# Fitting an antibody Fv to a MIP18 family-like protein

The starting design is an antibody Fv set against a MIP18 family-like domain-containing protein from the Parcubacteria group.

Target: MPTPTKPEIIEALKTVVDPEIHADVYTLGLIYEIKVGDEGIDVLMTLTTPYCPYGNEIVGKVEQVLKKFGTEVRVNLTFEPEWKPSEDTRIALGLSPEDEETIEKRREGK

Starting design: VH: DVQLKQSGSSLVQPSQSLSVTCTVSGFSLTKHSVHWVRQSPGKGLEWLGVIGSGGRAYYNAAFISRLSITKDNSKSQVFFKMNSLQARDTAIYYCARIDTRDRFRPSLAYWGQGTSVTVSS VL: DIQVTQTPSSLSASLGGKVTITCKTSQDVFRNLAWYQHKPGKGPRLLIHYASSLHPGIPSRFSGSGSGRDYSFSISNLEPEDIATYYCLQYVSPFTFGGGTKLEIK

This is the structural model for those sequences.
């Protein structure tokens, strides 16, 4: 099969939904990096809640949708840096003032 | 240059609390999480929890009711507190940090020297 | 909750020999599994991450493999410094260590 393009990979990732937030992993900003080459697809990703019990399910769904491109898929989970929703993500999800306070506390000491 | 230095060994009586301080250098607590792991005799390594760069802590479910991890960024210190200790909590307690120099292969690679904790009786 | 079963719990081997340790997970961890060496008085030492990637500075006589629920770790050309307890760690959710393997050299 031909090597998938980065836009094609992103569209596949948008079909993987976080079961707690009900938004896709790409829109949430959980995908930190995508590498595509002859040796396969490497994804570096995180979760909205570090070490959450749904990590296995989410990682598995990411691998599953990307394996449809017929190449090796490596999904690497990290919690460094800690997930921080982008401005666009916060707006799109309508995050509460409590989420804003949490983000503001994270920025203190930076 | 990355270092994690822990407070010394403790002898604790049953039902009492354990406090361990992890003082870090070579990095900022505002940019890196700090994990806690223990090694019990005969039971091996157990992950206990983590405090994130933003100050939120996450705990192993088996310990969540009696474990508190906090920090002071300005002092470069992380504070581990566990309540209601029993004999089974006798262990060496470690703080640790993930090595992020290879972004695709982050792993717990920087470790404190360990704090030996003995719960009497 | 992902359970990790590490076998054997102990083993004894000769210098220059080879040993293999396995970790079986209750669910697929998608190669998010690392191997550690632990010696008394020191913090654990990372050997291998992502099932098979050798950590910088670790000798190539250490190796790892596996996928799905089944992972293996091997040490070839055993040396006296390899006397330690070895652990796997799955880091998908939440972090879970295997029960450990105490290696003795006879």
């Amino acid at each position: 099969m031909p090597t998938p393009t980065k836009p094609e990979i992103i569209e596949a990732l948008k079909t993987v939904v976080d079961p707690e937030i009900h938004a896709d992993v790409y829109t949430l900003g959980l995908i930190y990096e995508i590498k595509v080459g002859d040796e396969g697809i490497d994804v570096l990703m995180t979760l909205t809640t570090p070490y959450c019990p749904y990590g296995n399910e989410i990682v598995g769904k990411v691998e599953q949708v990307l394996k449809k491109f017929g190449t090796e898929v490596r999904v690497n989970l990290t919690f460094e840096p800690e997930w921080k929703p982008s401005e666009d993500t916060r707006i799109a999800l309508g995050l509460s003032p409590e989420d804003e306070e949490t983000i503001e506390k994270r920025r203190e000491g930076k | 240059d990355v270092q994690l230095k822990q407070s010394g060994s403790s002898l604790v009586q049953p039902s009492q609390s354990l406090s361990v301080t992890c003082t870090v250098s070579g990095f900022s607590l505002t940019k890196h999480s700090v994990h806690w792991v223990r090694q019990s005799p005969g039971k091996g390594l157990e992950w206990l929890g983590v405090i994130g760069s933003g100050g939120r802590a996450y705990y192993n479910a088996a310990f969540i009711s009696r474990l508190s991890i906090t920090k002071d960024n300005s002092k470069s210190q992380v504070f581990f507190k566990m309540n209601s200790l029993q004999a089974r909590d006798t262990a060496i307690y470690y703080c640790a940090r993930i090595d992020t120099r290879d972004r695709f292969r982050p792993s717990l690679a920087y470790w404190g020297q360990g704090t030996s904790v003995t719960v009497s009786s | 909750d992902i359970q990790v079963t590490q076998t054997p719990s102990s083993l004894s081997a000769s210098l220059g020999g080879k040993v293999t340790i396995t970790c079986k997970t209750s669910q697929d961890v998608f190669r998010n599994l690392a191997w550690y060496q632990h010696k008394p008085g020191k913090g654990p030492r990372l050997l291998i991450h992502y099932a098979s990637s050798l950590h910088p500075g670790i000798p190539s006589r250490f190796s790892g493999s596996g996928s799905g629920r089944d992972y293996s770790f091997s040490i070839s050309n055993l040396e006296p410094e390899d006397i330690a307890t070895y652990y796997c760690l799955q880091y998908v959710s939440p972090f879970t260590f295997g029960g450990g393997t105490k290696l003795e050299i006879k």

Numbering runs sequentially along each chain. Binder residues are marked HC (heavy chain) or LC (light chain), and unmarked residues belong to the target. All structures and binding effects here are computed, and only experiments could confirm them.

HC CDR-H3 lies across the target strands bearing Glu33 and Leu44, while CDR-H1 and CDR-H2 hydrogen-bond to Glu80 and Glu82. The LC meets the helix at Asn56 and the strand around Asn76, and both chains flank the Pro50–Tyr51 loop. Each candidate is built on, and compared with, the best design so far, called the template.

## The Tyr51 loop and the Asn56 helix

HC Val50 packs against Tyr51, LC Gln27 grazes Asn56, and LC Ser93 touches Pro53 and hydrogen-bonds to the Cys52 backbone. Is a candidate with HC V50Y, LC Q27S and LC S93W worth synthesizing for tighter binding?

Probably not, as predicted binding is about the same. Both new rings reach Pro50, and LC Trp93 also packs on Tyr51, but HC Trp47 and LC Ile2 lose their contacts. Gains and losses may cancel.

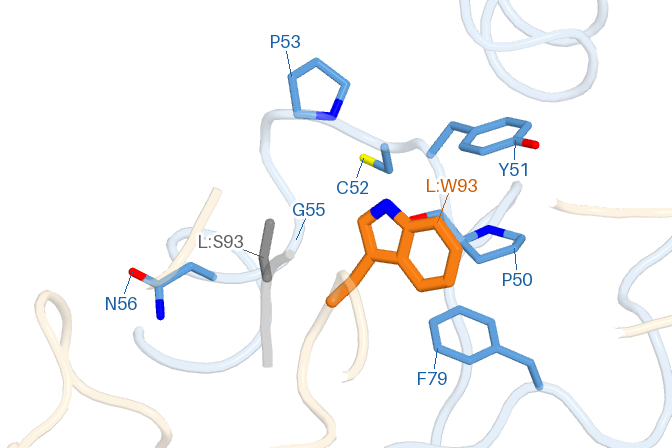
LC S93W near Pro50 and Tyr51, with the old side chain gray, the new one orange and target residues blue. These views use one predicted model apiece and draw its polar contacts as dashes; a bond that most other predictions lack is treated as absent in the text.

LC Phe30 rests on Asn56, Val59 and Gly60, while LC Tyr91 brushes Leu77. Is LC F30E with LC Y91N beneficial, detrimental or neutral?

It is predicted to be strongly detrimental, and no reliable pose emerges. A carboxylate plausibly suits this largely nonpolar patch near Glu63 poorly, though either swap could be responsible.

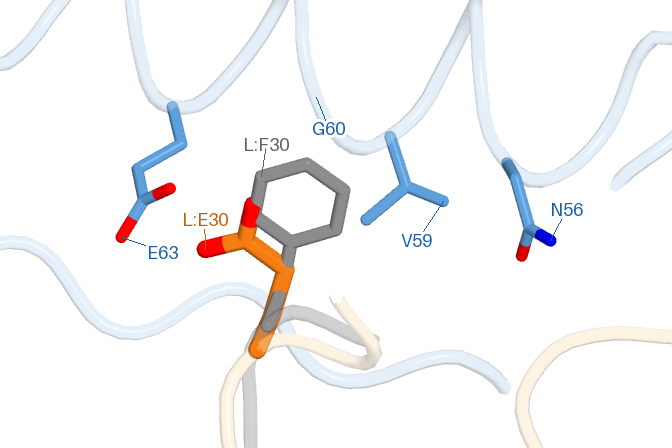
LC F30E beside Asn56, Val59, Gly60 and Glu63.

HC His35 packs against Tyr51, and the LC Asp28 backbone bonds to Asn56. How does binding respond to HC H35L with LC D28N?

Modelled binding is impaired. LC Asn28 keeps the backbone bond, but HC Leu35 loses Tyr51 and HC Ser33 loses a bond to Glu80, which makes the HC swap the likelier cause.

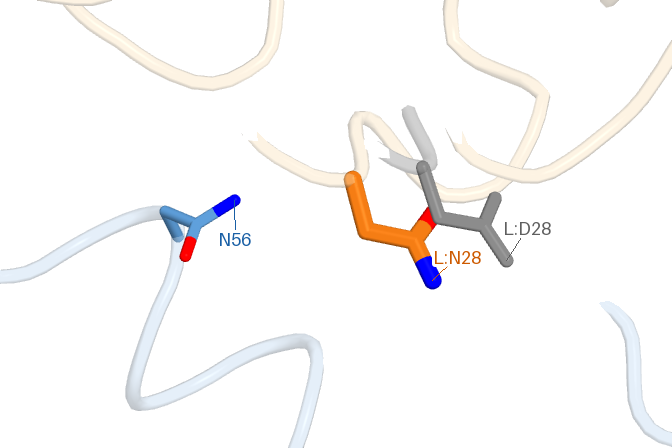
LC D28N beside Asn56.

HC Ser33 bonds to Glu80 through backbone and side chain, LC Phe30 covers the helix, and LC Ser93 holds the Cys52 backbone. Is HC S33T with LC F30Y and LC S93Y worth making?

No, it is expected to bind far worse. All three swaps add bulk, so crowding is possible, but there is no trustworthy pose to show it.

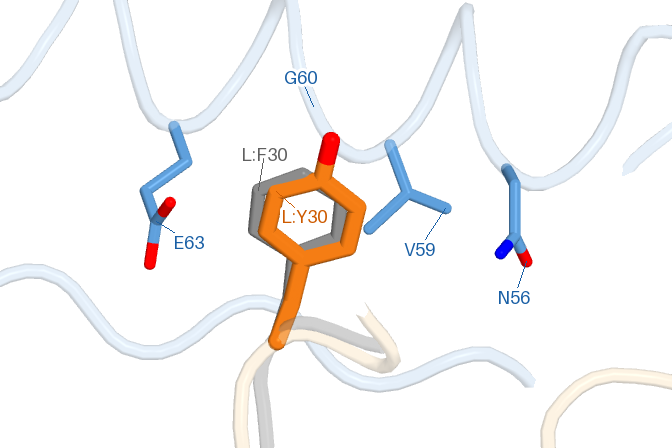
LC F30Y beside Asn56, Val59, Gly60 and Glu63.

In CDR-L3, LC Val92 packs on Gly55 and Asn56, and LC Pro94 only grazes Tyr51. Do LC V92F and LC P94I help, hurt or make no difference?

They are predicted to help, and this candidate becomes the template. LC Phe92 reaches Val59 and Leu77, while LC Ile94 packs on Pro50 and Tyr51, probably burying more nonpolar surface. The pose shifts, with HC Ser53 taking over Glu80 from HC Ser33.

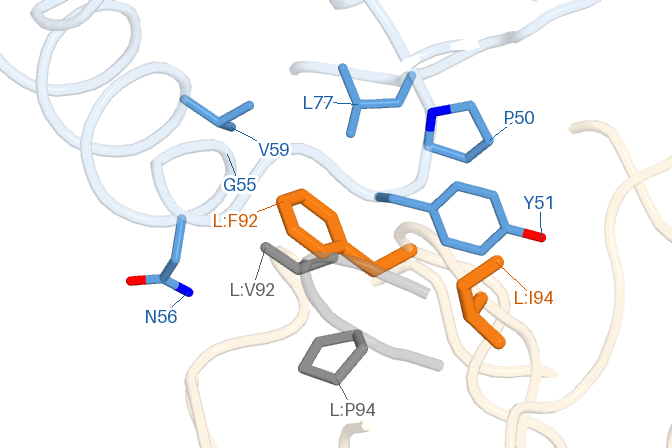
LC V92F and LC P94I among Pro50, Tyr51, Asn56, Val59 and Leu77.

## Around Glu80 and Glu82

HC Gly52 skims Glu80. HC Arg56 forms salt bridges with Glu82 and Glu104 but lies close to Arg107. HC Arg103 packs on Leu44 and bonds to the Glu80 backbone. What follows from HC G52R, R56D and R103Y?

Computed binding is severely impaired, with no dependable pose. Aspartate facing two glutamates could be repelled, and the other swaps may fit badly too.

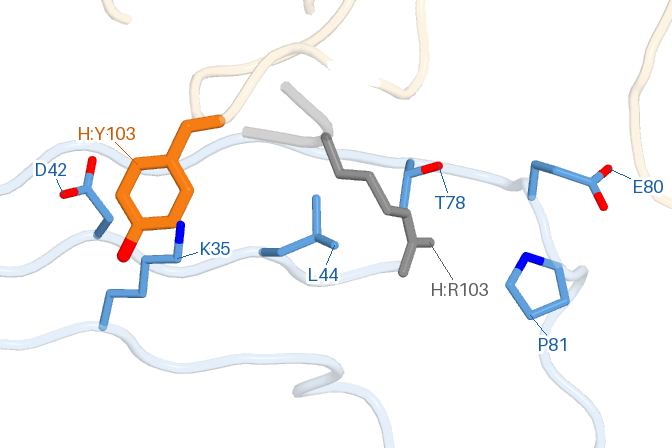
HC R103Y overlaid on the template's pose, near Asp42, Leu44 and Glu80.

HC Arg56 has those same salt bridges, while HC Pro106 and LC Phe95 now lack steady contacts. Would HC R56N, HC P106N and LC F95L merit synthesis?

Probably not, since modelled binding barely changes. HC Asn56 hydrogen-bonds to Glu82, HC Asn106 grazes Asn76 to Thr78, and LC Leu95 still has no steady partner. Escaping Arg107 may offset the lost salt bridges.

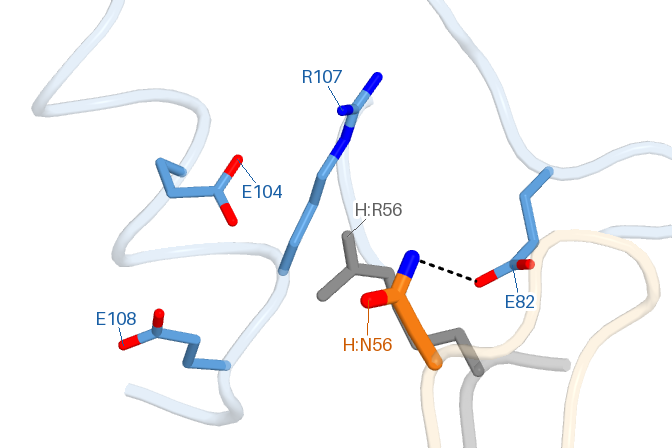
HC R56N near Glu82, Glu104 and Arg107.

HC Gly54 makes no lasting contact, and LC Ser93 now bonds to the Pro50 backbone. Which label suits HC G54R with LC S93L: beneficial, detrimental or neutral?

The prediction is neutral. HC Arg54 packs on Pro81, Glu82 and Lys84, and LC Leu93 meets Leu77. CDR-H2 gains bonds to Glu82 but loses those to Glu80, perhaps an even trade.

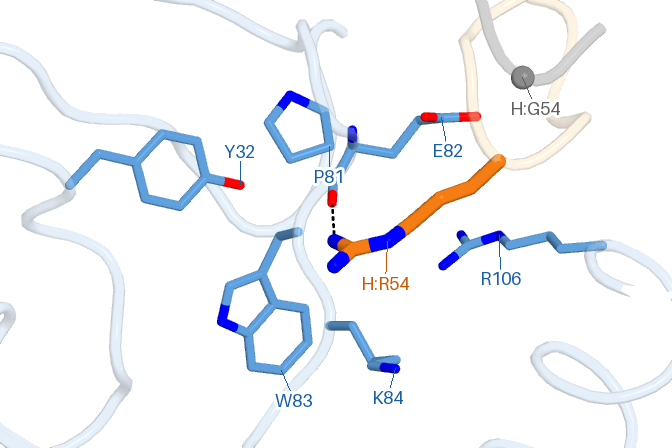
HC G54R near Pro81, Glu82 and Lys84.

## The strands and neighboring loops

HC Lys31 brushes Glu80, LC Asn32 bonds to Asn76 and the Val75 backbone, and LC Ser93 holds the Pro50 backbone. How do HC K31E, LC N32L and LC S93L affect binding?

Predicted binding improves, and the template takes all three. LC Leu32 packs on Asn76 and LC Leu93 on Pro50 and Phe79. HC Glu31 still only brushes Glu80, which HC His32 and HC Ser33 now hold in place of HC Ser53. Nonpolar packing may help, but LC S93L also appeared in a neutral candidate and cannot take sole credit.

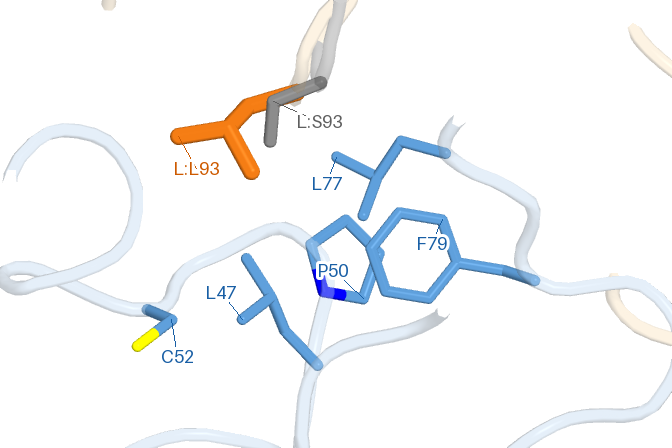
LC S93L among Leu47, Pro50, Leu77 and Phe79.

HC Arg103 pairs with Glu33 and packs on Leu44. HC Phe104 lies across Glu33, Lys35, Asp42, Val43 and Leu44. Is HC R103Y with HC F104L worth building?

No, its predicted binding is far weaker and its pose uncertain. Losing a salt bridge and a broad ring together probably loosens CDR-H3 from the strands.

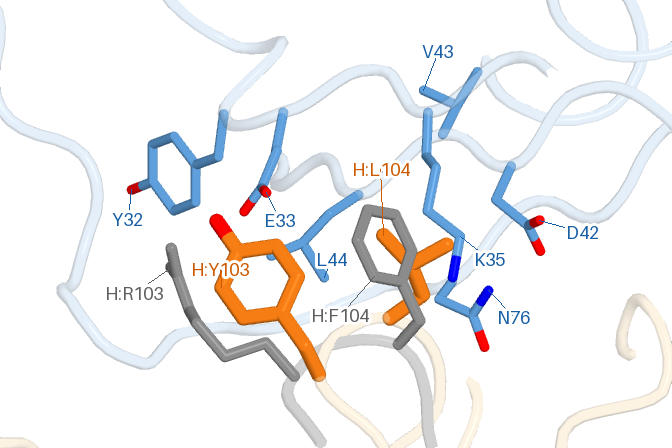
HC R103Y and F104L overlaid on the template's pose, near Glu33, Lys35 and Leu44.

HC Ser53 grazes Pro81 and Glu82, the HC Tyr59 backbone bonds to Tyr51, and HC Phe104 covers the strands. Are HC S53T, Y59W and F104N together helpful, harmful or neutral?

They are computed to be very harmful, leaving no credible pose. A small polar amide seems a poor substitute for the phenyl ring, though the other swaps may contribute.

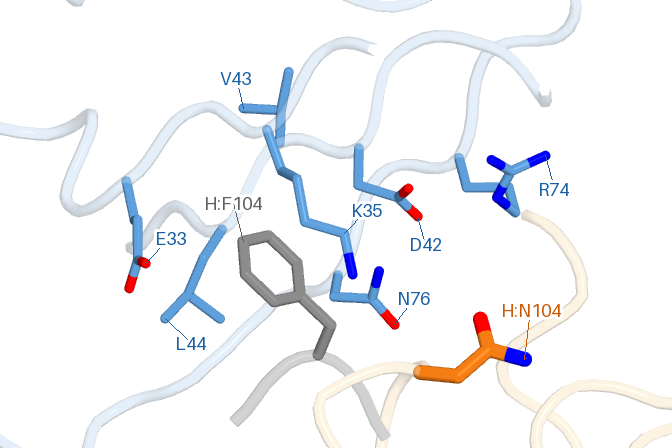
HC F104N overlaid on the template's pose, near Lys35, Val43 and Leu44.

## Across both chains

HC Ser53 sits by Glu82, HC Tyr58 packs on Pro50 and Tyr51, and LC Phe30 rests on the helix. What happens with HC S53D, HC Y58P and LC F30Y?

Expected binding falls sharply, and the pose cannot be trusted. Charge repulsion, a distorted CDR-H2 backbone and an ill-placed hydroxyl are all possible causes.

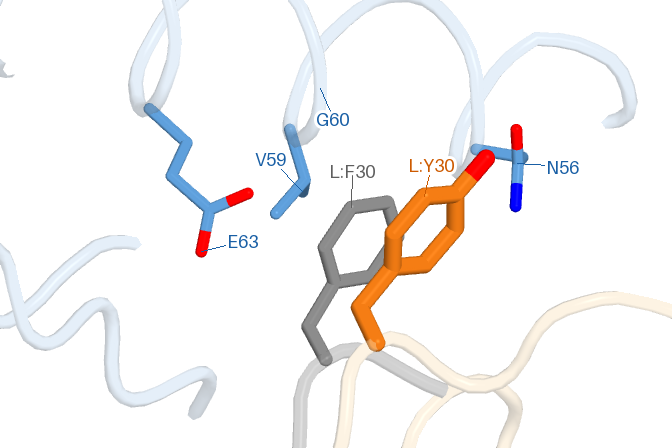
LC F30Y overlaid on the template's pose, beside Asn56, Val59 and Gly60.

HC Arg56 pairs with Glu104 but presses against Arg107, HC Thr100 skims Glu80, and LC Tyr91 has no steady contact. Is HC R56N with HC T100S and LC Y91E worth synthesizing?

Likely yes: it is predicted to bind better and becomes the template. HC Asn56 bonds to Glu82, while the other swaps add no contacts. Elsewhere, LC Arg31 pairs with Glu72 and LC Leu93 reaches Leu47. Relieved repulsion may help, but HC R56N brought no net gain with its earlier partners, so the cause is unresolved.

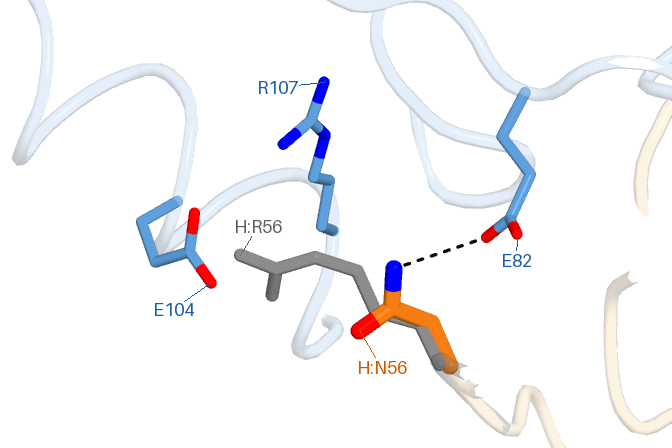
HC R56N near Glu82, Glu104 and Arg107.

HC Arg103 pairs with Glu33 and touches Leu44, while LC Leu93 nestles among Leu47, Pro50, Leu77 and Phe79. Is HC R103D with LC L93F beneficial, detrimental or neutral?

It is modelled as strongly detrimental. HC Asp103 loses steady contact, plausibly repelled by Glu33, and LC Phe93 keeps only Pro50, suggesting a poorer fit.

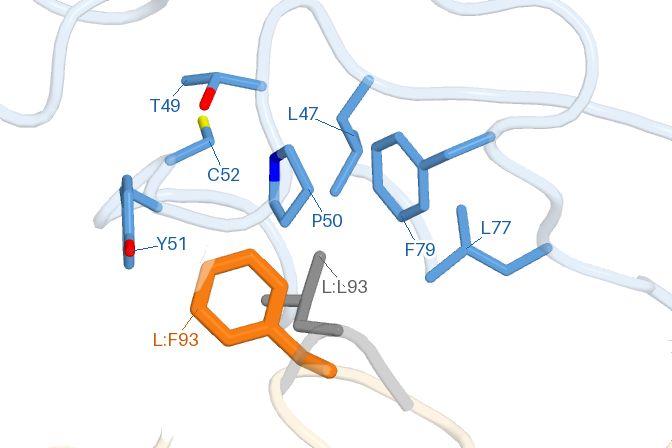
LC L93F among Leu47, Pro50, Leu77 and Phe79.

LC Phe30 covers Asn56, Val59 and Gly60. LC Tyr50 packs on Arg74 and Asn76 and bonds to the Val75 backbone. How does binding fare with LC F30M and Y50N?

It is predicted to weaken. LC Met30 loses Asn56, LC Asn50 makes only a bond to Asn76, and the salt bridge to Glu72 disappears. The two rings probably supplied useful packing.

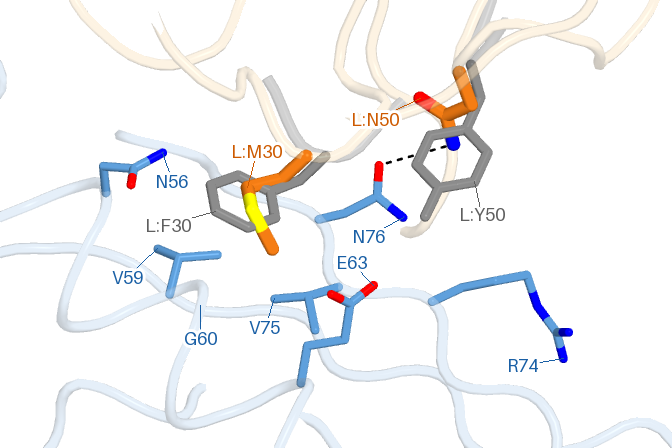
LC F30M and Y50N near Asn56, Val59, Arg74 and Asn76.

## What the target wants

The best design carries HC K31E, R56N and T100S with LC N32L, Y91E, V92F, S93L and P94I. It has a confidently modelled interface and is predicted to bind far better than the start.

Final design: VH: DVQLKQSGSSLVQPSQSLSVTCTVSGFSLTEHSVHWVRQSPGKGLEWLGVIGSGGNAYYNAAFISRLSITKDNSKSQVFFKMNSLQARDTAIYYCARIDSRDRFRPSLAYWGQGTSVTVSS VL: DIQVTQTPSSLSASLGGKVTITCKTSQDVFRLLAWYQHKPGKGPRLLIHYASSLHPGIPSRFSGSGSGRDYSFSISNLEPEDIATYYCLQEFLIFTFGGGTKLEIK

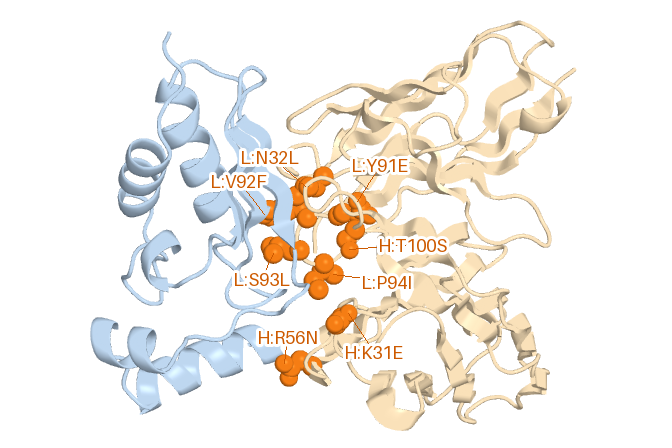
The final complex, with the target pale blue, the binder pale orange and changed side chains as orange spheres.

Swaps always came in groups, so preferences at single positions are inferences. The predictions favor a nonpolar CDR-L3, with LC Phe92 on Val59 and Leu77, LC Leu93 between Pro50 and Phe79, and LC Ile94 on Tyr51. They favor keeping rings at LC Phe30 on the helix, LC Tyr50 and HC Phe104 on the strands, and HC Tyr58 on the Tyr51 loop. The acidic sites appear to suit a positive HC Arg103 at Glu33 and neutral hydrogen-bond donors, HC Ser33 and HC Asn56, at Glu80 and Glu82.

The predictions discourage replacing LC Phe30, HC Arg103 or HC Phe104, since every candidate that did so fared worse. They also argue against aspartate at HC positions 53, 56 and 103, which face the target's glutamates, and show no advantage for aromatic bulk at LC position 93.